The starting design was an 87-residue minibinder that lay with its first and third helices against Arabidopsis thaliana ABC transporter G family member 3 (ABCG3).

Target sequence, possibly a single domain: IAWKDLTVTMKGKRKYSDKVVKSSNGYAFPGTMTVIMGPAKSGKSTLLRALAGRLPPSAKMYGEVFVNGSKSHMPYGSYGFVERETQLIGSLTVREFLYYSALLQLPGFLFQKRSVVEDAIQAMSLSDYANKLIGGHCYMKGLRSGERRRVSIARELVMRPHILFIDEPLYHLDSVSALLMMVTLKKLASMGCTLVFTIYQSSTEVFGLFDRICLLSNGNTLFFGETLACLQHFSNAGFPCPI

Starting binder: SPEDLQRLAEKIIELTREVFRALYLAKQGDPETALRKIEDLERKLQELEDEIGKYSPEEAKRLQDEVEKLREWLEYIRKLIEFLLRE

Backbone model:
């Protein structure tokens, strides 16, 4: 996927539109992790949604998005989008939730193959939790936030997407859970899934796992390139990378 | 009373699982039996909602919220099964 001169405006409270993303350029290669980094209100979630075709009605997109060199939008069902917060069904086990999610989304007899669900469980390191209730509703203790986040991603994996967009995969995770998530996502990318996701902030260990970085501030792309080039760019300018 | 509220929560969990088992049955090629199970589950949900209504809104709020979520799933799955019956 690639984007060129991508601008997104949002309806303000007044007559004119505010530019939330300003002439952004970038790309993500198959089987890689491309990260959109920036502080709050940098435009990172808006850029992610624009690339996925998930902008709200109040937003307008200008510029071009290319998928495999074509100017067309991504085909429906070829990508996954994981929201920052996902509604889970606490009365189901992890395996049940993933299975019924597949039943609702997949047509025909293909939904009956348990291998799709078991693959998603293994890919997200959920094997020890597969038969546990998701929980988290009244009178029931449930999964922790790290496990719940991995379940929300696994739900999208049952569709076997080529590209997975994730809004803040590390949201409200402790450092151990965040590292596990990133190692898990790196492995998932190496198996052929293209990952594009947003991150507010990362540790040095997590930063080293990214293939490409799109650094945003106030809607402006400050840097786009490989992780090593990002470190060199700021070091050459006399500012060590703050990440 | 806390024990009674926990018992009601466990009933919600079992009803939720039965609703999704009915979805499975319909997709396995028996939507007629699945619809009858859904109709039975609708009755059981109404009985459960009535039982929850005997408690004050403060005591029962979380249970009422969960019943409403389950009712939405029940309506959705019923419509899906009815669609399958037309084919």
């Amino acid at each position: 996927i690639a984007w060129k001169d991508l601008t997104v405006t949002m309806k303000g409270k007044r007559k004119y539109s505010d530019k939330v993303v300003k002439s952004s350029n970038g790309y993500a290669f198959p089987g890689t992790m491309t990260v959109i980094m920036g502080p709050a209100k940098s435009g990172k979630s808006t850029l992610l949604r624009a690339l996925a075709g998930r902008l709200p009605p109040s937003a307008k997109m200008y510029g071009e998005v290319f998928v495999n060199g074509s100017k067309s939008h991504m085909p429906y069902g070829s990508y996954g989008f994981v929201e920052r917060e996902t509604q889970l069904i606490g009365s189901l086990t992890v395996r049940e939730f993933l299975y019924y999610s597949a039943l609702l989304q997949l047509p025909g007899f293909l939904f009956q193959k348990r291998s799709v669900v078991e693959d998603a469980i293994q890919a997200m390191s959920l094997s020890d939790y597969a038969n546990k209730l998701i929980g988290g509703h009244c009178y029931m203790k449930g999964l922790r936030s790290g496990e719940r986040r991995r379940v929300s991603i696994a739900r999208e994996l049952v569709m076997r997407p080529h590209i997975l967009f994730i809004d803040e995969p590390l949201y409200h995770l402790d450092s151990v859970s965040a590292l596990l998530m990133m190692v898990t996502l790196k492995k998932l990318a190496s198996m052929g899934c293209t990952l594009v996701f947003t991150i507010y902030q990362s540790s040095t260990e997590v930063f080293g796992l990214f293939d490409r970085i799109c650094l945003l501030s106030n809607g402006n792309t400050l840097f786009f390139g490989e992780t090593l080039a990002c470190l060199q760019h700021f070091s050459n300018a006399g500012f060590p990378c703050p990440i | 009373s806390p024990e009674d509220l926990q018992r009601l929560a466990e009933k919600i969990i079992e009803l939720t699982r039965e609703v999704f088992r009915a979805l499975y049955l319909a997709k396995q090629g028996d939507p007629e039996t699945a619809l009858r199970k859904i109709e039975d589950l609708e009755r059981k949900l109404q009985e459960l909602e009535d039982e929850i209504g005997k408690y004050s809104p403060e005591e029962a709020k979380r249970l009422q919220d969960e019943v409403e979520k389950l009712r939405e799933w029940l309506e959705y799955i019923r419509k899906l099964i009815e669609f399958l019956l037309r084919e």

None of these binders was made or tested; all structures and binding effects were computed.

On binder helix 1, Leu5 and Ala9 rested on target Tyr139, Ile13 and Thr16 met target Ser91, and Arg17 formed a salt bridge with target Glu96. Binder Phe20 sat among target Ile89, Leu92 and Tyr100, while binder Leu23, Tyr24 and Lys27 reached target Leu104, Tyr99 and Leu103, respectively. From helix 3, Arg62, Leu63 and Glu66 lined the target's His137–Tyr139 loop, and Trp73 covered target Ile89 and Leu104.

The first candidate changed isoleucine 13 to phenylalanine and tyrosine 24 to leucine. Versus the start, it was predicted to bind slightly more weakly. Binder Phe13 kept isoleucine's contacts with target Ser91 and Met140 but lost His137, and binder Leu24 only grazed target Tyr99 and Leu103. Binder Arg17 gained a hydrogen bond to the backbone of target Ser91, perhaps too little to repay the lost packing. The start remained the current lead.

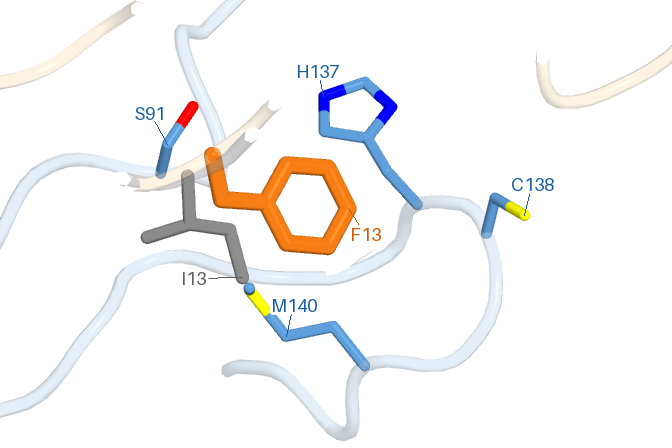
Isoleucine 13 (gray) to phenylalanine (orange), with target Ser91, His137, Cys138 and Met140 in blue. Dashes in these pictures mark polar contacts in a single prediction; the text goes by what most predictions agree on, which may be fewer bonds.

Next, tyrosine 24 to leucine came with glutamine 28 to methionine, and the pair slightly improved predicted affinity. Binder position 24 traded target Tyr99 for Leu103 and Leu110, a plausible match of aliphatic side chains. Neither residue at binder position 28 made a steady contact, and binder Ala9 lost target Tyr139. The small gain could not be assigned to either substitution alone, and both entered the current lead.

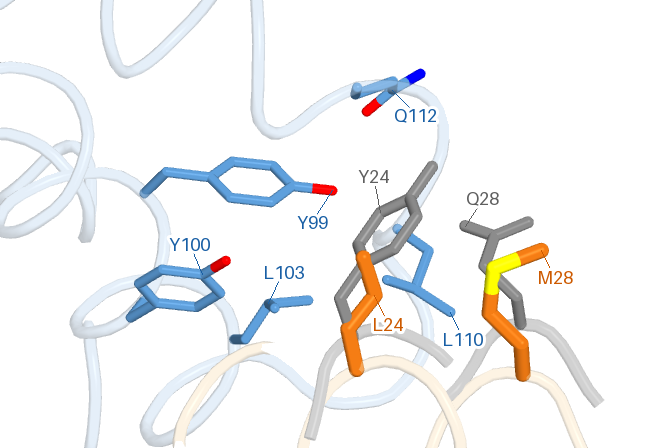
Tyrosine 24 to leucine and glutamine 28 to methionine, with target Tyr99, Leu103 and Leu110.

Methionine 28 to glutamine was then paired with lysine 69 to glutamate. According to the prediction, this candidate bound no differently from the current lead. Binder Gln28 settled against target Leu110, and binder Leu24 picked up target Tyr99. Binder Glu69 merely brushed target Gln87 and Leu88, where lysine had held no steady contact, so the charge reversal may have been too peripheral to matter. Neither substitution was kept.

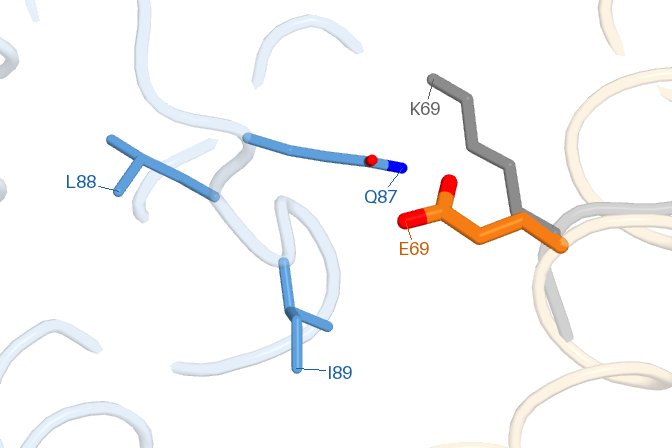
Lysine 69 to glutamate, with target Gln87, Leu88 and Ile89.

With arginine 62 to glutamate alone, the modelled binder performed better than the current lead. Arginine had leaned on target Cys138, whereas glutamate lay against His137. Binder Gln6 also gained a hydrogen bond to the backbone of target Tyr139, and binder Ala9 met target Tyr139 and Met140. A shorter side chain without the positive charge may have let this loop settle against both helices. Glu62 was carried forward.

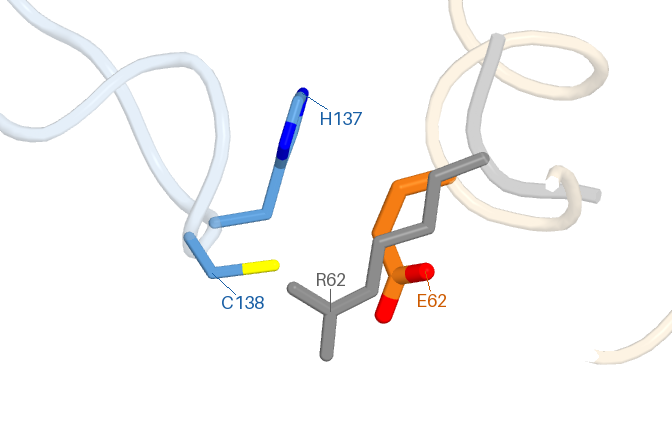
Arginine 62 to glutamate, with target His137 and Cys138.

After methionine 28 to glutamine, glutamate 59 to arginine and glutamate 62 to arginine, predicted binding remained comparable. Binder Met28 touched target Leu110 in the current lead, and glutamine did likewise. Binder Arg62 only skimmed the loop where glutamate had rested on target His137, but binder position 59 went from a glancing contact to a backbone hydrogen bond with target Tyr139. That bond possibly offset the return of Arg62. The current lead stood.

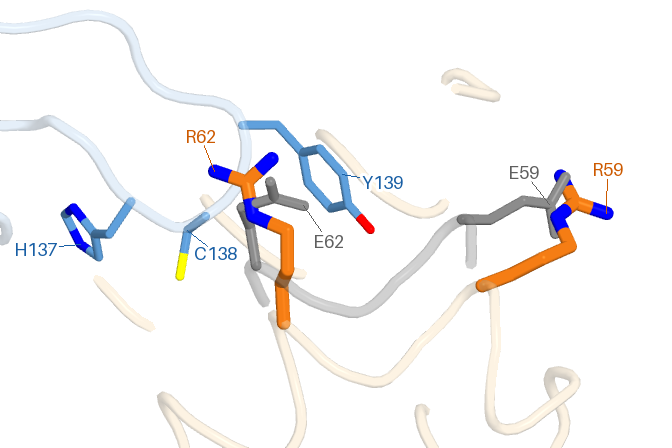
Glutamate 62 to arginine and glutamate 59 to arginine, with target His137, Cys138 and Tyr139.

Another candidate combined proline 2 to leucine, methionine 28 to glutamine and glutamate 62 to arginine. Versus the current lead, it was expected to bind more weakly. Binder Leu2 engaged target Tyr139 more fully than proline had, but position 28 lost target Leu110 and position 62 moved from target His137 to Cys138. Binder Gln6 lost its hydrogen bond, and binder Ala9 and Ile12 lost packing against the same loop. Nothing was retained.

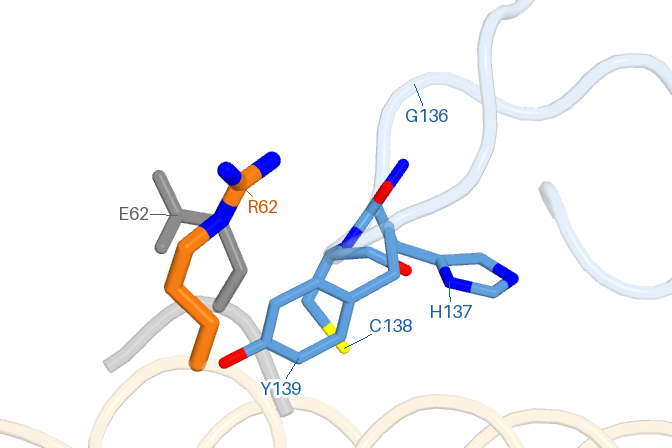
Glutamate 62 to arginine, with target Gly136 through Tyr139.

Methionine 28 to glutamine, glutamate 62 to arginine and glutamate 72 to aspartate together weakened computed affinity. Binder position 72 had no steady partner either way, and position 28 kept target Leu110. The likelier cause was binder Arg62, which again shifted to target Cys138 as the Gln6 hydrogen bond disappeared and binder Ala9 and Ile12 left target Met140. This set was dropped.

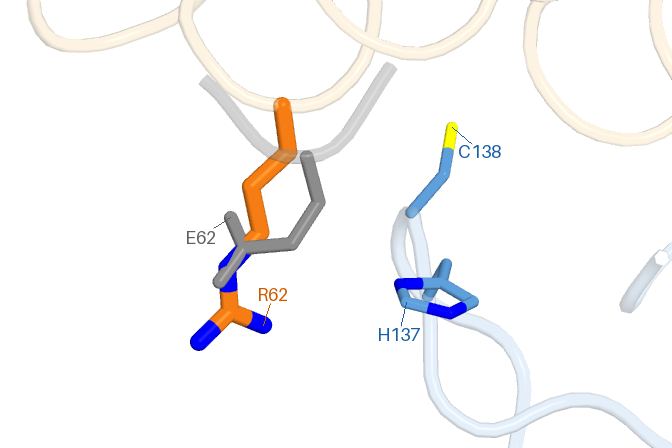
Glutamate 62 to arginine, beside target His137 and Cys138.

Then came methionine 28 to glutamine, glutamate 62 to arginine and lysine 69 to leucine. By the prediction, this candidate bound worse than the current lead. Binder Leu69, like lysine, found no lasting partner, so its hydrophobicity probably went unused. Binder position 28 moved from target Leu110 to Phe111, and position 62 from target His137 to Tyr139. Binder Ala9 exchanged target Tyr139 and Met140 for Cys138, and binder Gln6 again lost its hydrogen bond. The current lead stayed.

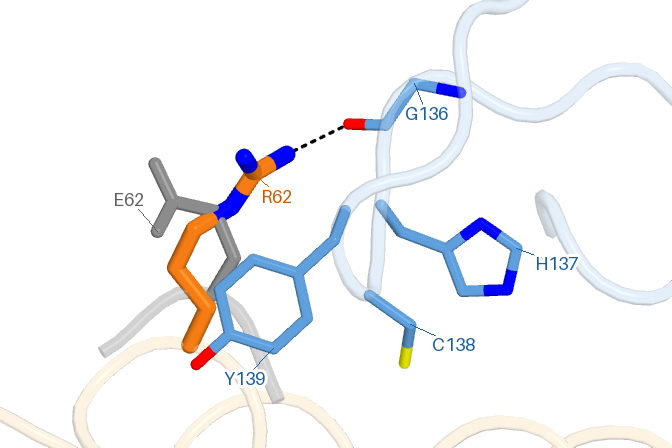
Glutamate 62 to arginine, alongside target Gly136, His137, Cys138 and Tyr139.

The glutamate 62 to leucine form performed better against the target than the current lead in the calculation. Leucine kept the contact with target His137 and added Tyr139. A compact nonpolar side chain can lie against both rings without the cost of partly burying a charge, which would explain why it outdid glutamate, itself an advance on arginine. Leu62 joined the current lead.

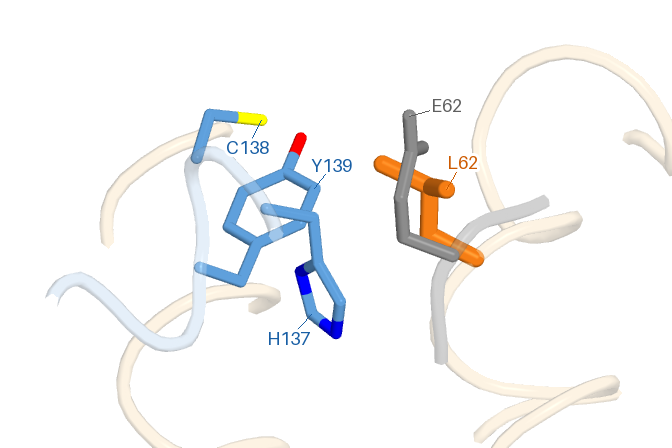
Glutamate 62 to leucine, with target His137, Cys138 and Tyr139.

After leucine 24 to methionine, predicted binding deteriorated. The side chain left target Leu103 for Tyr99, the partner of the original tyrosine. Since this substitution came alone, it suggested that branched leucine against Leu103 suited the site better than a more flexible chain. Leu24 was retained.

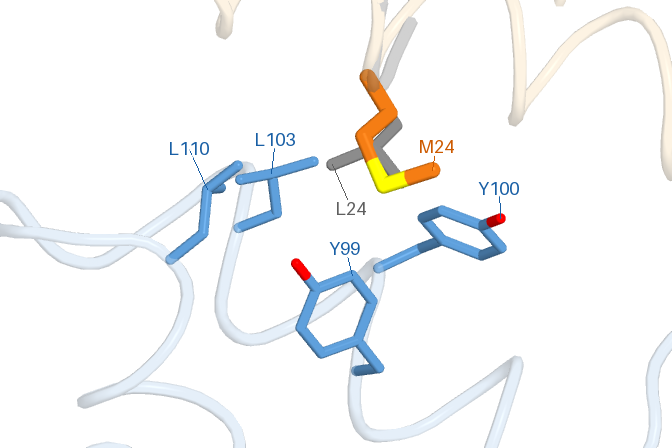
Leucine 24 to methionine, with target Tyr99, Tyr100, Leu103 and Leu110.

A candidate with methionine 28 to glutamine, leucine 62 to arginine and tyrosine 76 to tryptophan was predicted to bind far more weakly than the current lead. Binder Trp76 made fuller contact with target Leu104 than tyrosine had, but binder Gln28 scarcely reached target Leu110, and Arg62 gave up both target rings for Cys138. Binder Ile12, Ile13 and Thr16 lost target Met140, Leu133 and Leu92, respectively. Tryptophan's own effect could not be separated out, and none of the substitutions was kept.

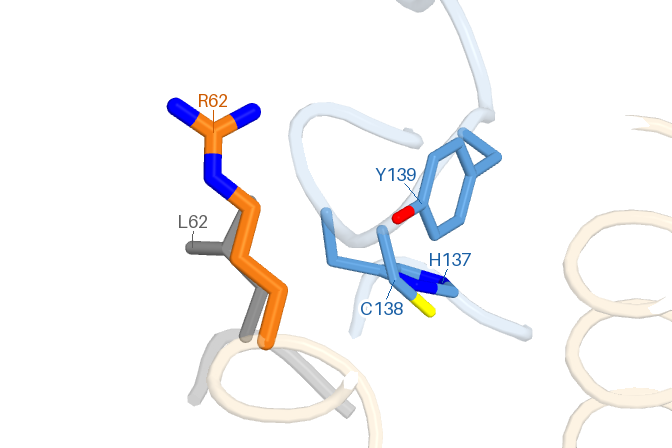
Leucine 62 to arginine, with target His137, Cys138 and Tyr139.

Valine 19 to alanine, with methionine 28 to glutamine and leucine 62 to arginine, lowered modelled affinity. Binder position 19 had no steady target contact in either form, position 28 lost target Leu110, and Arg62 again swapped the target rings for Cys138. Binder Ile12 and Glu66 also came off target Met140, and binder Thr16 off target Leu92, suggesting a wider loosening. The current lead was unchanged.

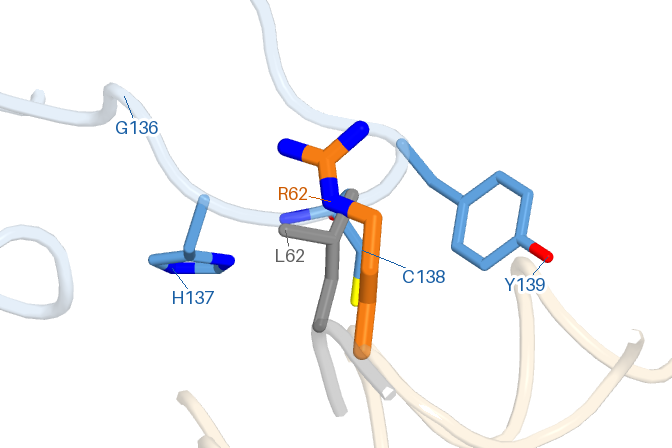
Leucine 62 to arginine, with target Gly136 through Tyr139.

Glutamate 10 to arginine was also tried with methionine 28 to glutamine and leucine 62 to arginine. The prediction had it binding worse than the current lead. Neither residue at binder position 10 engaged the target steadily, and position 28 held on to target Leu110. That pointed toward binder Arg62, back on target Cys138, and the accompanying loss of contacts with target Leu133 and Met140. The candidate was set aside.

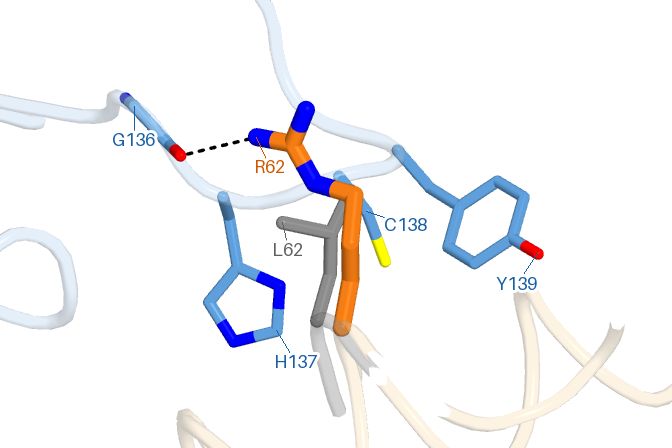
Leucine 62 to arginine, near target Gly136, His137, Cys138 and Tyr139.

With lysine 27 to arginine, methionine 28 to glutamine and leucine 62 to arginine, the modelled binder performed far worse than the current lead. Binder Arg27 hydrogen-bonded to the backbone of target Leu103 in place of lysine's packing, and binder Leu23 lost that residue too. Binder Gln28 kept target Leu110, but Arg62 hardly met the target loop, and binder Ile12 and Thr16 lost target Met140 and Leu92. The new bond apparently could not compensate for poorer packing at both ends of the interface, and nothing was adopted.

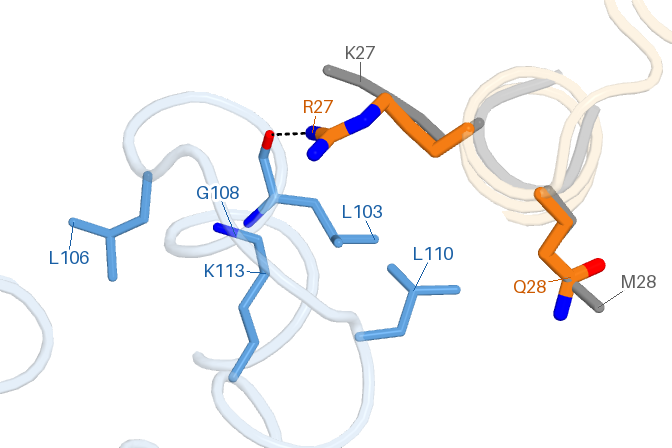
Lysine 27 to arginine and methionine 28 to glutamine, with target Leu103, Leu106 and Leu110.

The best design overall carried tyrosine 24 to leucine, glutamine 28 to methionine and arginine 62 to leucine. It was predicted to bind far better than the start, with moderate confidence in the modelled interface.

Final binder: SPEDLQRLAEKIIELTREVFRALLLAKMGDPETALRKIEDLERKLQELEDEIGKYSPEEAKLLQDEVEKLREWLEYIRKLIEFLLRE

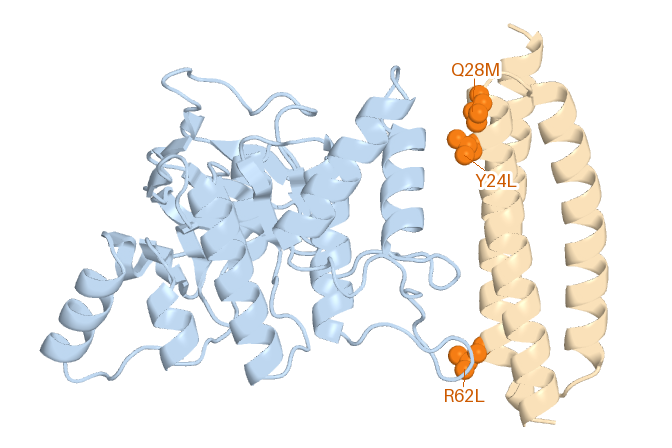
The final complex, with the target pale blue, the binder pale orange and side chains that differ from the start as orange spheres.

The predictions favored a largely hydrophobic binder face, most clearly leucine at position 62 against target His137 and Tyr139, and leucine at 24 against target Leu103. The case for binder Met28 was thinner, since glutamine often reached target Leu110 too. Binder Leu5, Ala9, Ile12, Ile13 and Leu63 supplied aliphatic packing around target Tyr139 and Met140. Binder Thr16, Leu23, Lys27 and the aromatic Phe20 and Trp73 covered the target patch from Ile89 to Leu104. Polar links ran from binder Gln6, Arg17 and Glu66 to the target's Tyr139 backbone, Glu96 and His137, respectively, although those positions were never varied.

The predictions argued against arginine at binder position 62 and methionine at 24. Phe13, Arg27 and Trp76 in the binder warranted caution, but appeared only in combinations. Overall, the favored designs kept nonpolar side chains against the target's His137–Met140 loop while preserving the packing along helix 1.